# Shaping a nanobody against ribosomal protein bS16

The starting design is a 125-residue nanobody that reaches its target, the bacterial small ribosomal subunit protein bS16, mainly through its CDR3 loop. All structures and outcomes here are computed by a structural model, so they are plausible predictions that no experiment has checked.

Target sequence: MAVRIRLARIGGKKQPSYRIIVTDSENINLSNHLEQIGFYNPRAEKDNIKIDLAKYDNWIKKGAKPTETVATLIKALRRANPPA

Starting design: QVQLQESGGGLVQAGGSLRLSCAASGGSSRLESAGWFRQAPGKEREFVAASRRLSGSTYYADSVRGRFTISRDNAKNTVYLEMNSLKPEDTAVYYCAADTYLTNRELPRIDYDFWGQGTQVTVSS

Here is the predicted structure of the unmutated complex.
Amino acid sequence: MAVRIRLARIGGKKQPSYRIIVTDSENINLSNHLEQIGFYNPRAEKDNIKIDLAKYDNWIKKGAKPTETVATLIKALRRANPPA
Amino acid sequence: QVQLQESGGGLVQAGGSLRLSCAASGGSSRLESAGWFRQAPGKEREFVAASRRLSGSTYYADSVRGRFTISRDNAKNTVYLEMNSLKPEDTAVYYCAADTYLTNRELPRIDYDFWGQGTQVTVSS
């Protein structure tokens, strides 16, 4: 069993936007995801990503593996919100 | 679903102090951004203060800067507003507002996802 955290496209090819979802990689039907934890809109200049970081961290703690794209987005968001 | 509950309001004389609390319940999510707003009778709701969980950055309306302090207890998922040197014009219903998503949106904002029911603060002269 491999739980992944990945982007799921909800916009058209010319106007892509994404949900950030938790899926079981053994389930080939991606419409049956376990949980949605955020949004990503690559075309927006600001306010282009939202994530429930508590849910993300909890899934990581339980062994979920983010795609490289998701991990990179989360790292960038954390760097924009540095601890004081 | 997160629920916010304010407490600590009441009647106080001008020059006095109050501490408002906003407790979050009903979920495992963190309050990534949280703030206080107020609304006096016949006026629009106005921003008072906000803070971000990760950075600890705080923002204040000019009318309260130096008198009010926002703070957080992240372990209890609770946000506070310490109000000092209170004036009659501070009389209002105070609302807690918060988001559970971490975003790169700038503060201050008025479009928070979650709102409390409000607590009355009355400052007599």

Residues are numbered sequentially along each chain, without an antibody numbering scheme.

In CDR3, Tyr101 lies against the target's Phe39, Lys50, Ile51 and Asp52. Leu102 forms a backbone hydrogen bond with Ile51, part of a target strand, while its side chain meets Leu77 and Asn81. Thr103 rests on Lys50, and Asn104, Arg105 and Glu106 engage the target loop spanning Lys46 to Asn48. From CDR1, Ser29 hydrogen bonds to the target's Asp52 and Arg30 pairs with Asp57. From CDR2, Arg52 hydrogen bonds to Asn81.

Each step makes one or more changes to the binder, starting from the running best, and is judged against that design.

## Around the target's central strand

Step 1 combines Arg53Phe, Leu54His and Thr100Ile, and the modelled interface deteriorates. The original residues only brush the target. His54 now hydrogen bonds to the backbone of the target's Asn81, but Phe53 finds no stable partner and Ile100 stays peripheral. Although new polar contacts appear elsewhere, the binder's Arg30 loses its hold on Ala54 and Asp57. The contacts do not single out a cause, and the starting design remains the running best.

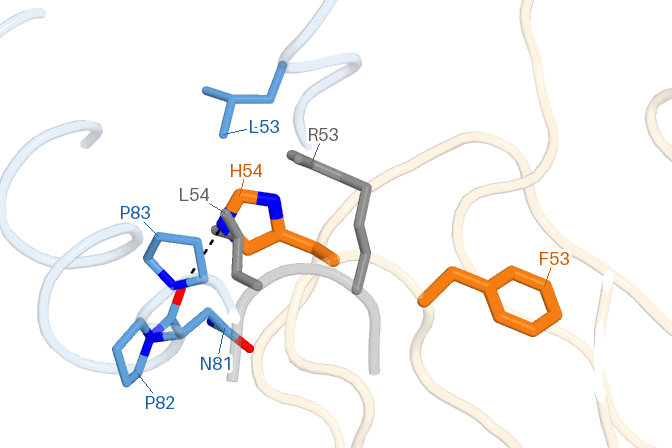
Leu54His and Arg53Phe near the target's Leu53, Asn81, Pro82 and Pro83, with old side chains gray, new ones orange and target residues blue. Only one of the repeated predictions is pictured each time, with dashes for its possible hydrogen bonds; only those that persist from model to model count as bonds in the text.

Step 2 tries Thr100Leu, Tyr101Arg and Thr103Asn, with a strongly negative predicted effect. The model can no longer place the binder reliably, so there are no new contacts to read. Trading Tyr101's broad ring for a flexible, positive side chain beside the target's Lys50 is a plausible cause, though Thr103 also leaned on that lysine.

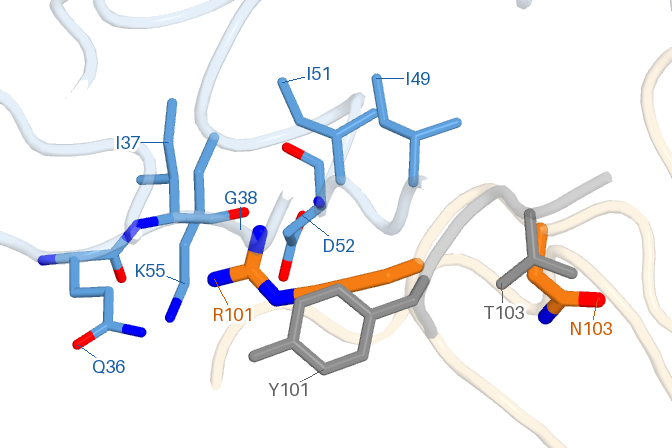
Tyr101Arg and Thr103Asn, laid onto the earlier pose, near the target's Ile37, Ile49, Ile51 and Asp52.

## CDR2 and the target's Asn81

With Glu32Asp, Arg52Pro and Gly56Leu, step 3 is predicted to bind far more weakly. No dependable pose emerges. Proline cannot supply Arg52's hydrogen bond to the target's Asn81, and both it and the loss of glycine restrict the backbone. CDR2 may therefore change shape, but the individual effects cannot be separated.

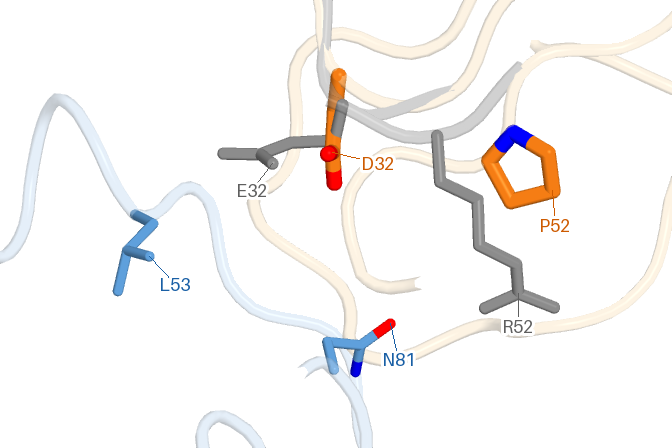
Arg52Pro and Glu32Asp, superimposed on the earlier pose, beside the target's Leu53 and Asn81.

## CDR3 and the target's Asp47 loop

Step 4, Arg105Tyr, leaves the modelled interface about as good as before. The salt bridge to the target's Asp47 gives way to a ring lying against Lys46 and Asp47. The binder's Arg109 takes over the charge pairing, while Asn104 shifts one backbone hydrogen bond from Asp47 to Ile49. Arginine at 105 thus appears dispensable, but the change is not kept.

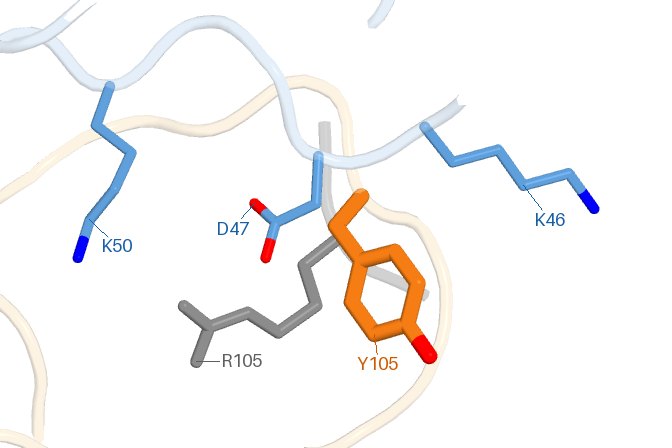
Arg105Tyr with the target's Lys46, Asp47 and Lys50.

Step 5 brings together Ser29Ala, Tyr101Arg, Leu102Val and Asn104Asp, and is predicted to diminish binding sharply. Its placement is uncertain. Alanine lacks the hydroxyl that Ser29 offered the target's Asp52, and the ring at 101 is gone again. Aspartate at 104 also removes an amide hydrogen bond donor and puts negative charge near Asp47. Any of these could contribute, so the result says little about valine.

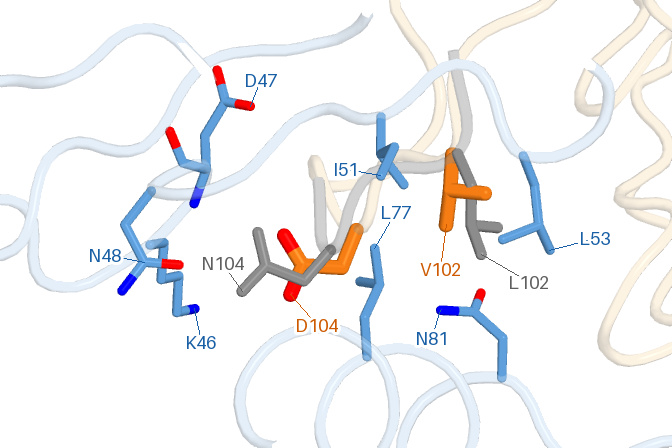
Leu102Val and Asn104Asp, overlaid on the earlier pose, with the target's Asp47, Asn48, Ile51 and Leu77.

## The target's chain end and strand face

Step 6 makes the single change Gly56Asp, and the predicted effect is negative. Gly56 only grazed Ala84, the last residue of the target chain, yet the variant has no trustworthy pose. A negative charge may be unwelcome near the terminal carboxylate, or the CDR2 turn may have little room for a larger side chain.

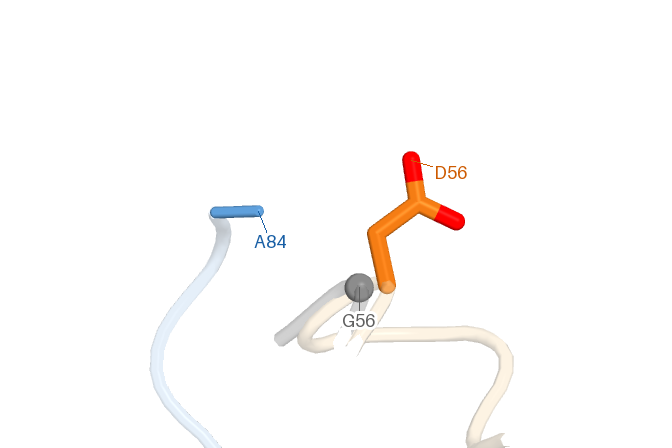
Gly56Asp beside the target's Ala84.

In step 7, Ser28Thr, Gly56Ser, Tyr101Phe and Glu106Asp make the modelled interface deteriorate badly. Each looks conservative, but together they leave the binder without a settled position. Phenylalanine keeps the ring at 101 and drops its hydroxyl, while the shorter Asp106 might not reach the target's Lys46. Which matters more is unresolved.

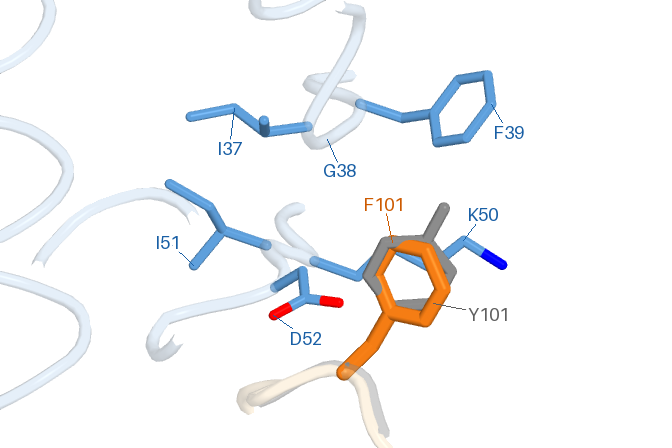
Tyr101Phe among the target's Ile37, Phe39, Lys50, Ile51 and Asp52.

Step 8 introduces Ser29Pro, Tyr101Asn, Leu102Ser and Arg105Ser, and is predicted to bind much more weakly. Again the model cannot dock it convincingly. Small polar side chains at 101 and 102 would cover less of the target around Ile51 and Leu77, and proline removes the hydroxyl that bonded to Asp52. The starting design is still the running best.

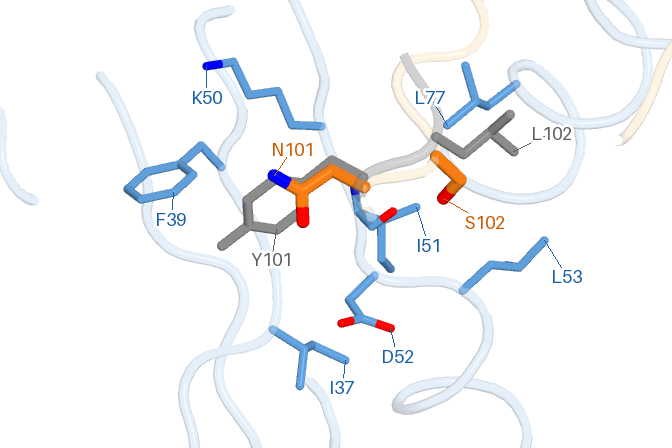
Leu102Ser and Tyr101Asn, placed on the earlier pose, near the target's Phe39, Ile51, Leu53 and Leu77.

## The rim of the interface

Step 9 combines Arg52Tyr, Gly56Ala, Arg105Gly and Asp111Lys, and the modelled interface improves. The changed residues do little directly: Tyr52 gives up the hydrogen bond to the target's Asn81, Gly105 gives up the salt bridge to Asp47, Ala56 only skims Ala84, and Lys111 has no lasting contact.

The gains come elsewhere. The binder's Asn104 now rests against Ile49 and hydrogen bonds to its backbone, and Asp113 forms a salt bridge with Lys50. Glycine may let CDR3 settle differently, although Asn104 also reached Ile49 with tyrosine at 105. No single change can take the credit, and all four enter the running best.

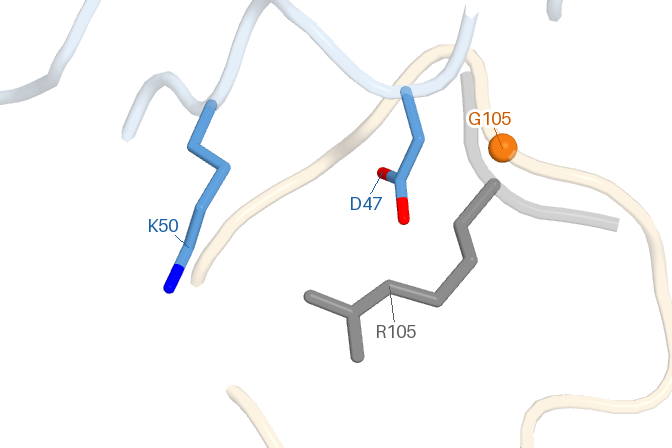
Arg105Gly near the target's Asp47 and Lys50.

## The patch between Leu53 and Leu77

Step 10, Leu102Ala, is predicted to boost binding. The backbone hydrogen bond to the target's Ile51 survives, and the side chain now touches Leu53 and Leu77 in place of Leu77 and Asn81. CDR2 engages too: the binder's Leu54 meets Leu53, while Ser55 contacts Asn81 and forms a backbone hydrogen bond with Ala84. Asp113 loses its salt bridge. A smaller side chain seems to let the surfaces fit more closely, and Ala102 is carried forward.

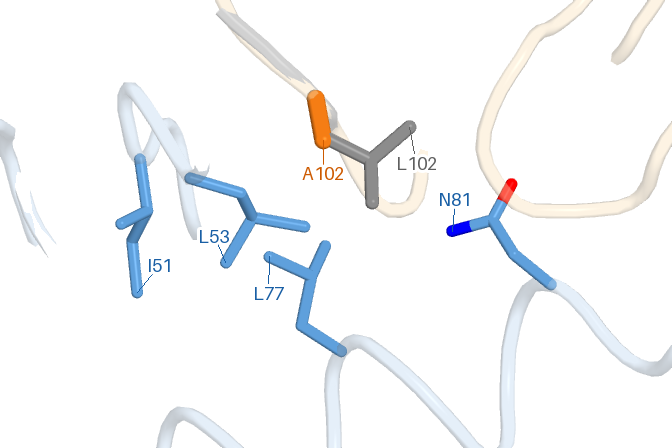
Leu102Ala with the target's Ile51, Leu53, Leu77 and Asn81.

Ala102Ile, in step 11, has a negative predicted effect. Isoleucine keeps alanine's contacts and adds the target's Asn81. The Asp113 salt bridge returns and Asn104 gains a backbone bond with Ile49, but the binder's Ser55 no longer rests on Asn81. Since leucine and isoleucine both trail alanine, the site probably has limited room, and a longer list of contacts need not mean a better fit. Alanine stays.

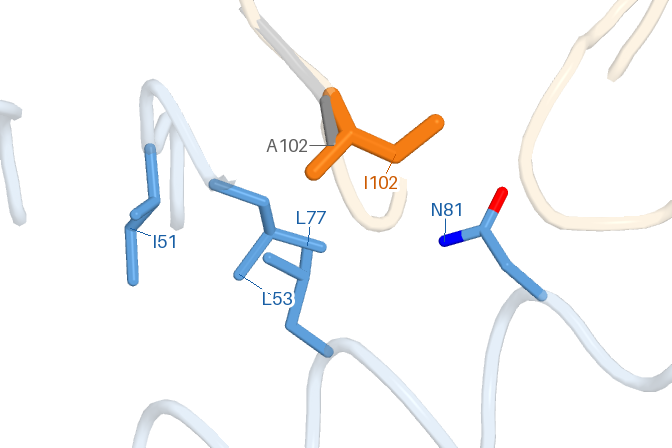
Ala102Ile among the target's Ile51, Leu53, Leu77 and Asn81.

## The CDR2 turn and the CDR3 core

With Ser55Ile in step 12, the modelled interface deteriorates steeply. Serine sat against the target's Asn81 and paired its backbone with Ala84, whereas the isoleucine variant cannot be positioned with confidence. A bulky, branched side chain may crowd the target's tail or distort the turn that presents this backbone.

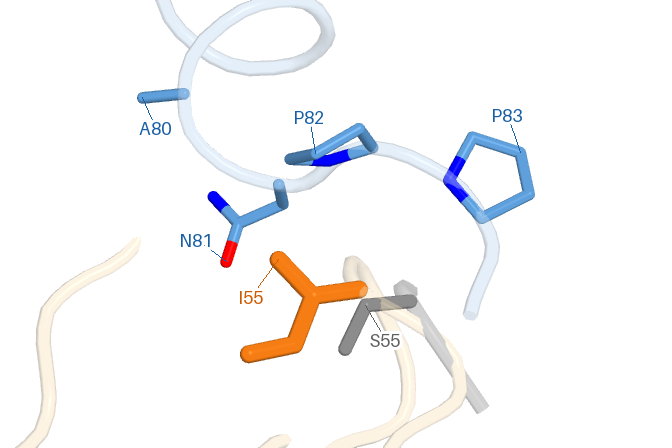
Ser55Ile, laid onto the earlier pose, beside the target's Ala80, Asn81, Pro82 and Pro83.

Step 13 tries Ser29Thr, Tyr101His, Thr103Met and Gly105Ser, and is predicted to diminish binding greatly. No reliable arrangement is found. Histidine offers a smaller, more polar ring than Tyr101, and methionine replaces a compact threonine that touched the target's Lys50 and made a backbone hydrogen bond to Asn81. Either could unsettle CDR3, though neither is tested alone.

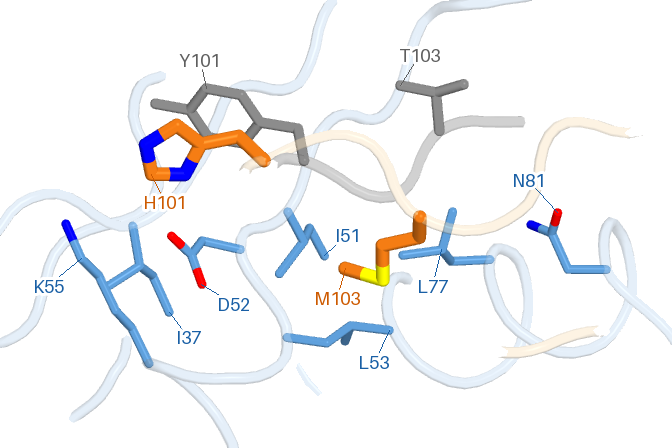
Tyr101His and Thr103Met, superimposed on the earlier pose, near the target's Ile51, Asp52, Leu77 and Asn81.

For step 14, the changes are Ser29Gly, Ser55His, Tyr101Trp and Asn104His, and the predicted effect is severely negative. The pose is again undetermined. Asn104's amide served a web of hydrogen bonds along the target's Asp47, Asn48 and Ile49, which a histidine ring may struggle to reproduce. Added bulk at 55 and 101 and the missing Ser29 hydroxyl are other candidates.

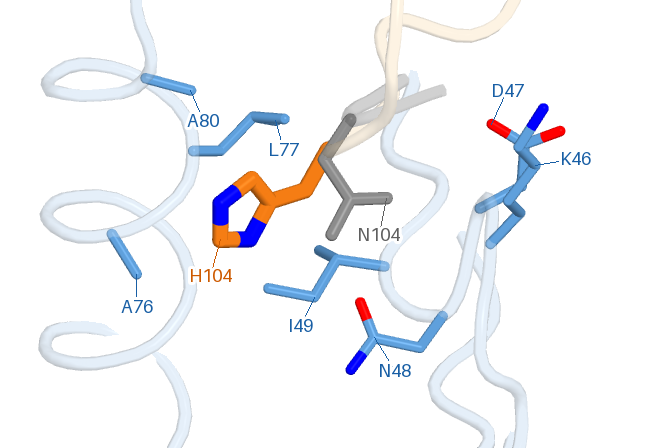
Asn104His, overlaid on the earlier pose, with the target's Asp47, Asn48, Ile49 and Leu77.

## The Arg78 helix and the target's tail

Step 15 pairs Arg30Ala with Leu54Tyr and Ala102Val, and the design is predicted to bind more tightly. Tyr54 keeps leucine's contacts with the target's Leu53 and Asn81 and extends to Arg78, adding both packing and a hydrogen bond. Tyrosine suits such a mixed surface because it has a flat ring and a polar tip.

Val102 retains the Ile51 backbone bond and touches Leu53, Leu77 and Asn81 with less bulk than isoleucine. Ala30 lets go of the target's Ala54, while the binder gains bonds from Thr100 to Asp52, Asn104 to Ile49 and Asp113 to Lys50. The benefit belongs to the three changes together, and they become part of the running best.

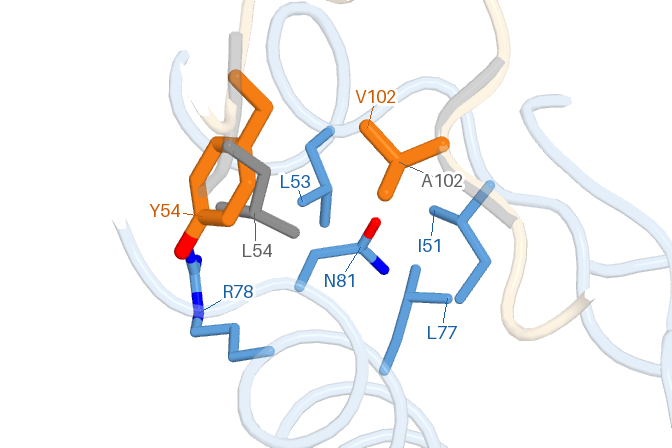
Ala102Val and Leu54Tyr with the target's Ile51, Leu53, Leu77, Arg78 and Asn81.

Step 16, Ser55Ala, leaves predicted binding essentially unchanged. The backbone hydrogen bond to the target's Ala84 disappears, and alanine only brushes the stretch from Asn81 to Ala84. Set beside the isoleucine result, this suggests that small size matters more here than the bond. Serine is retained.

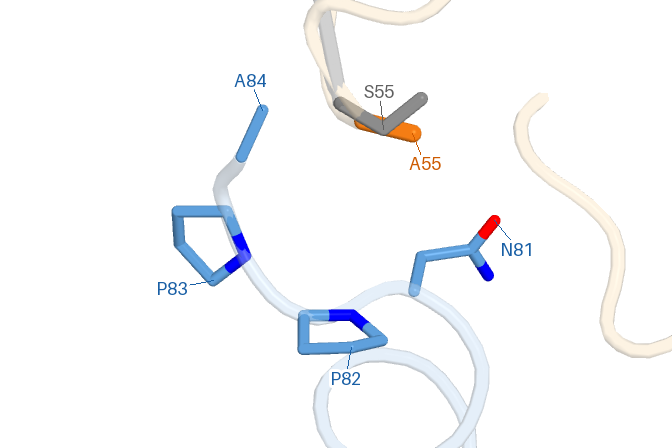
Ser55Ala near the target's Asn81, Pro82, Pro83 and Ala84.

## What the target wants

The best design overall comes from step 15. It carries Arg30Ala, Arg52Tyr, Leu54Tyr, Gly56Ala, Leu102Val, Arg105Gly and Asp111Lys, and its confidently modelled interface is far better than the starting one.

Final design: QVQLQESGGGLVQAGGSLRLSCAASGGSSALESAGWFRQAPGKEREFVAASYRYSASTYYADSVRGRFTISRDNAKNTVYLEMNSLKPEDTAVYYCAADTYVTNGELPRIKYDFWGQGTQVTVSS

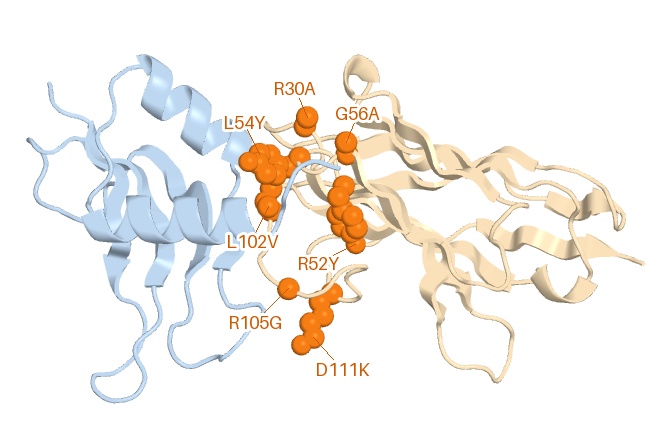
The whole final complex, with the target pale blue, the binder pale orange and side chains that differ from the start shown as orange spheres.

The predictions favor a binder whose CDR3 follows the target's Ile49 to Ile51 strand, with backbone hydrogen bonds from positions 102 and 104. Position 102 suits a small nonpolar side chain, alanine or, in the final combination, valine, facing Leu53 and Leu77. Tyr101 and Thr103 cover Lys50, and Asn104 supplies an amide for the neighboring loop. Every variant replacing Tyr101 fares far worse, although each carries other changes too.

Around this core, the model favors hydroxyls at binder positions 28, 29 and 100 for the target's Lys55 and Asp52, an aspartate at 113 for Lys50, and a tyrosine at 54 reaching Arg78. The original arginines at 30, 52 and 105 appear expendable. The predictions argue for keeping 55 and 56 small, and for avoiding isoleucine at 55, aspartate at 56, and leucine or isoleucine at 102.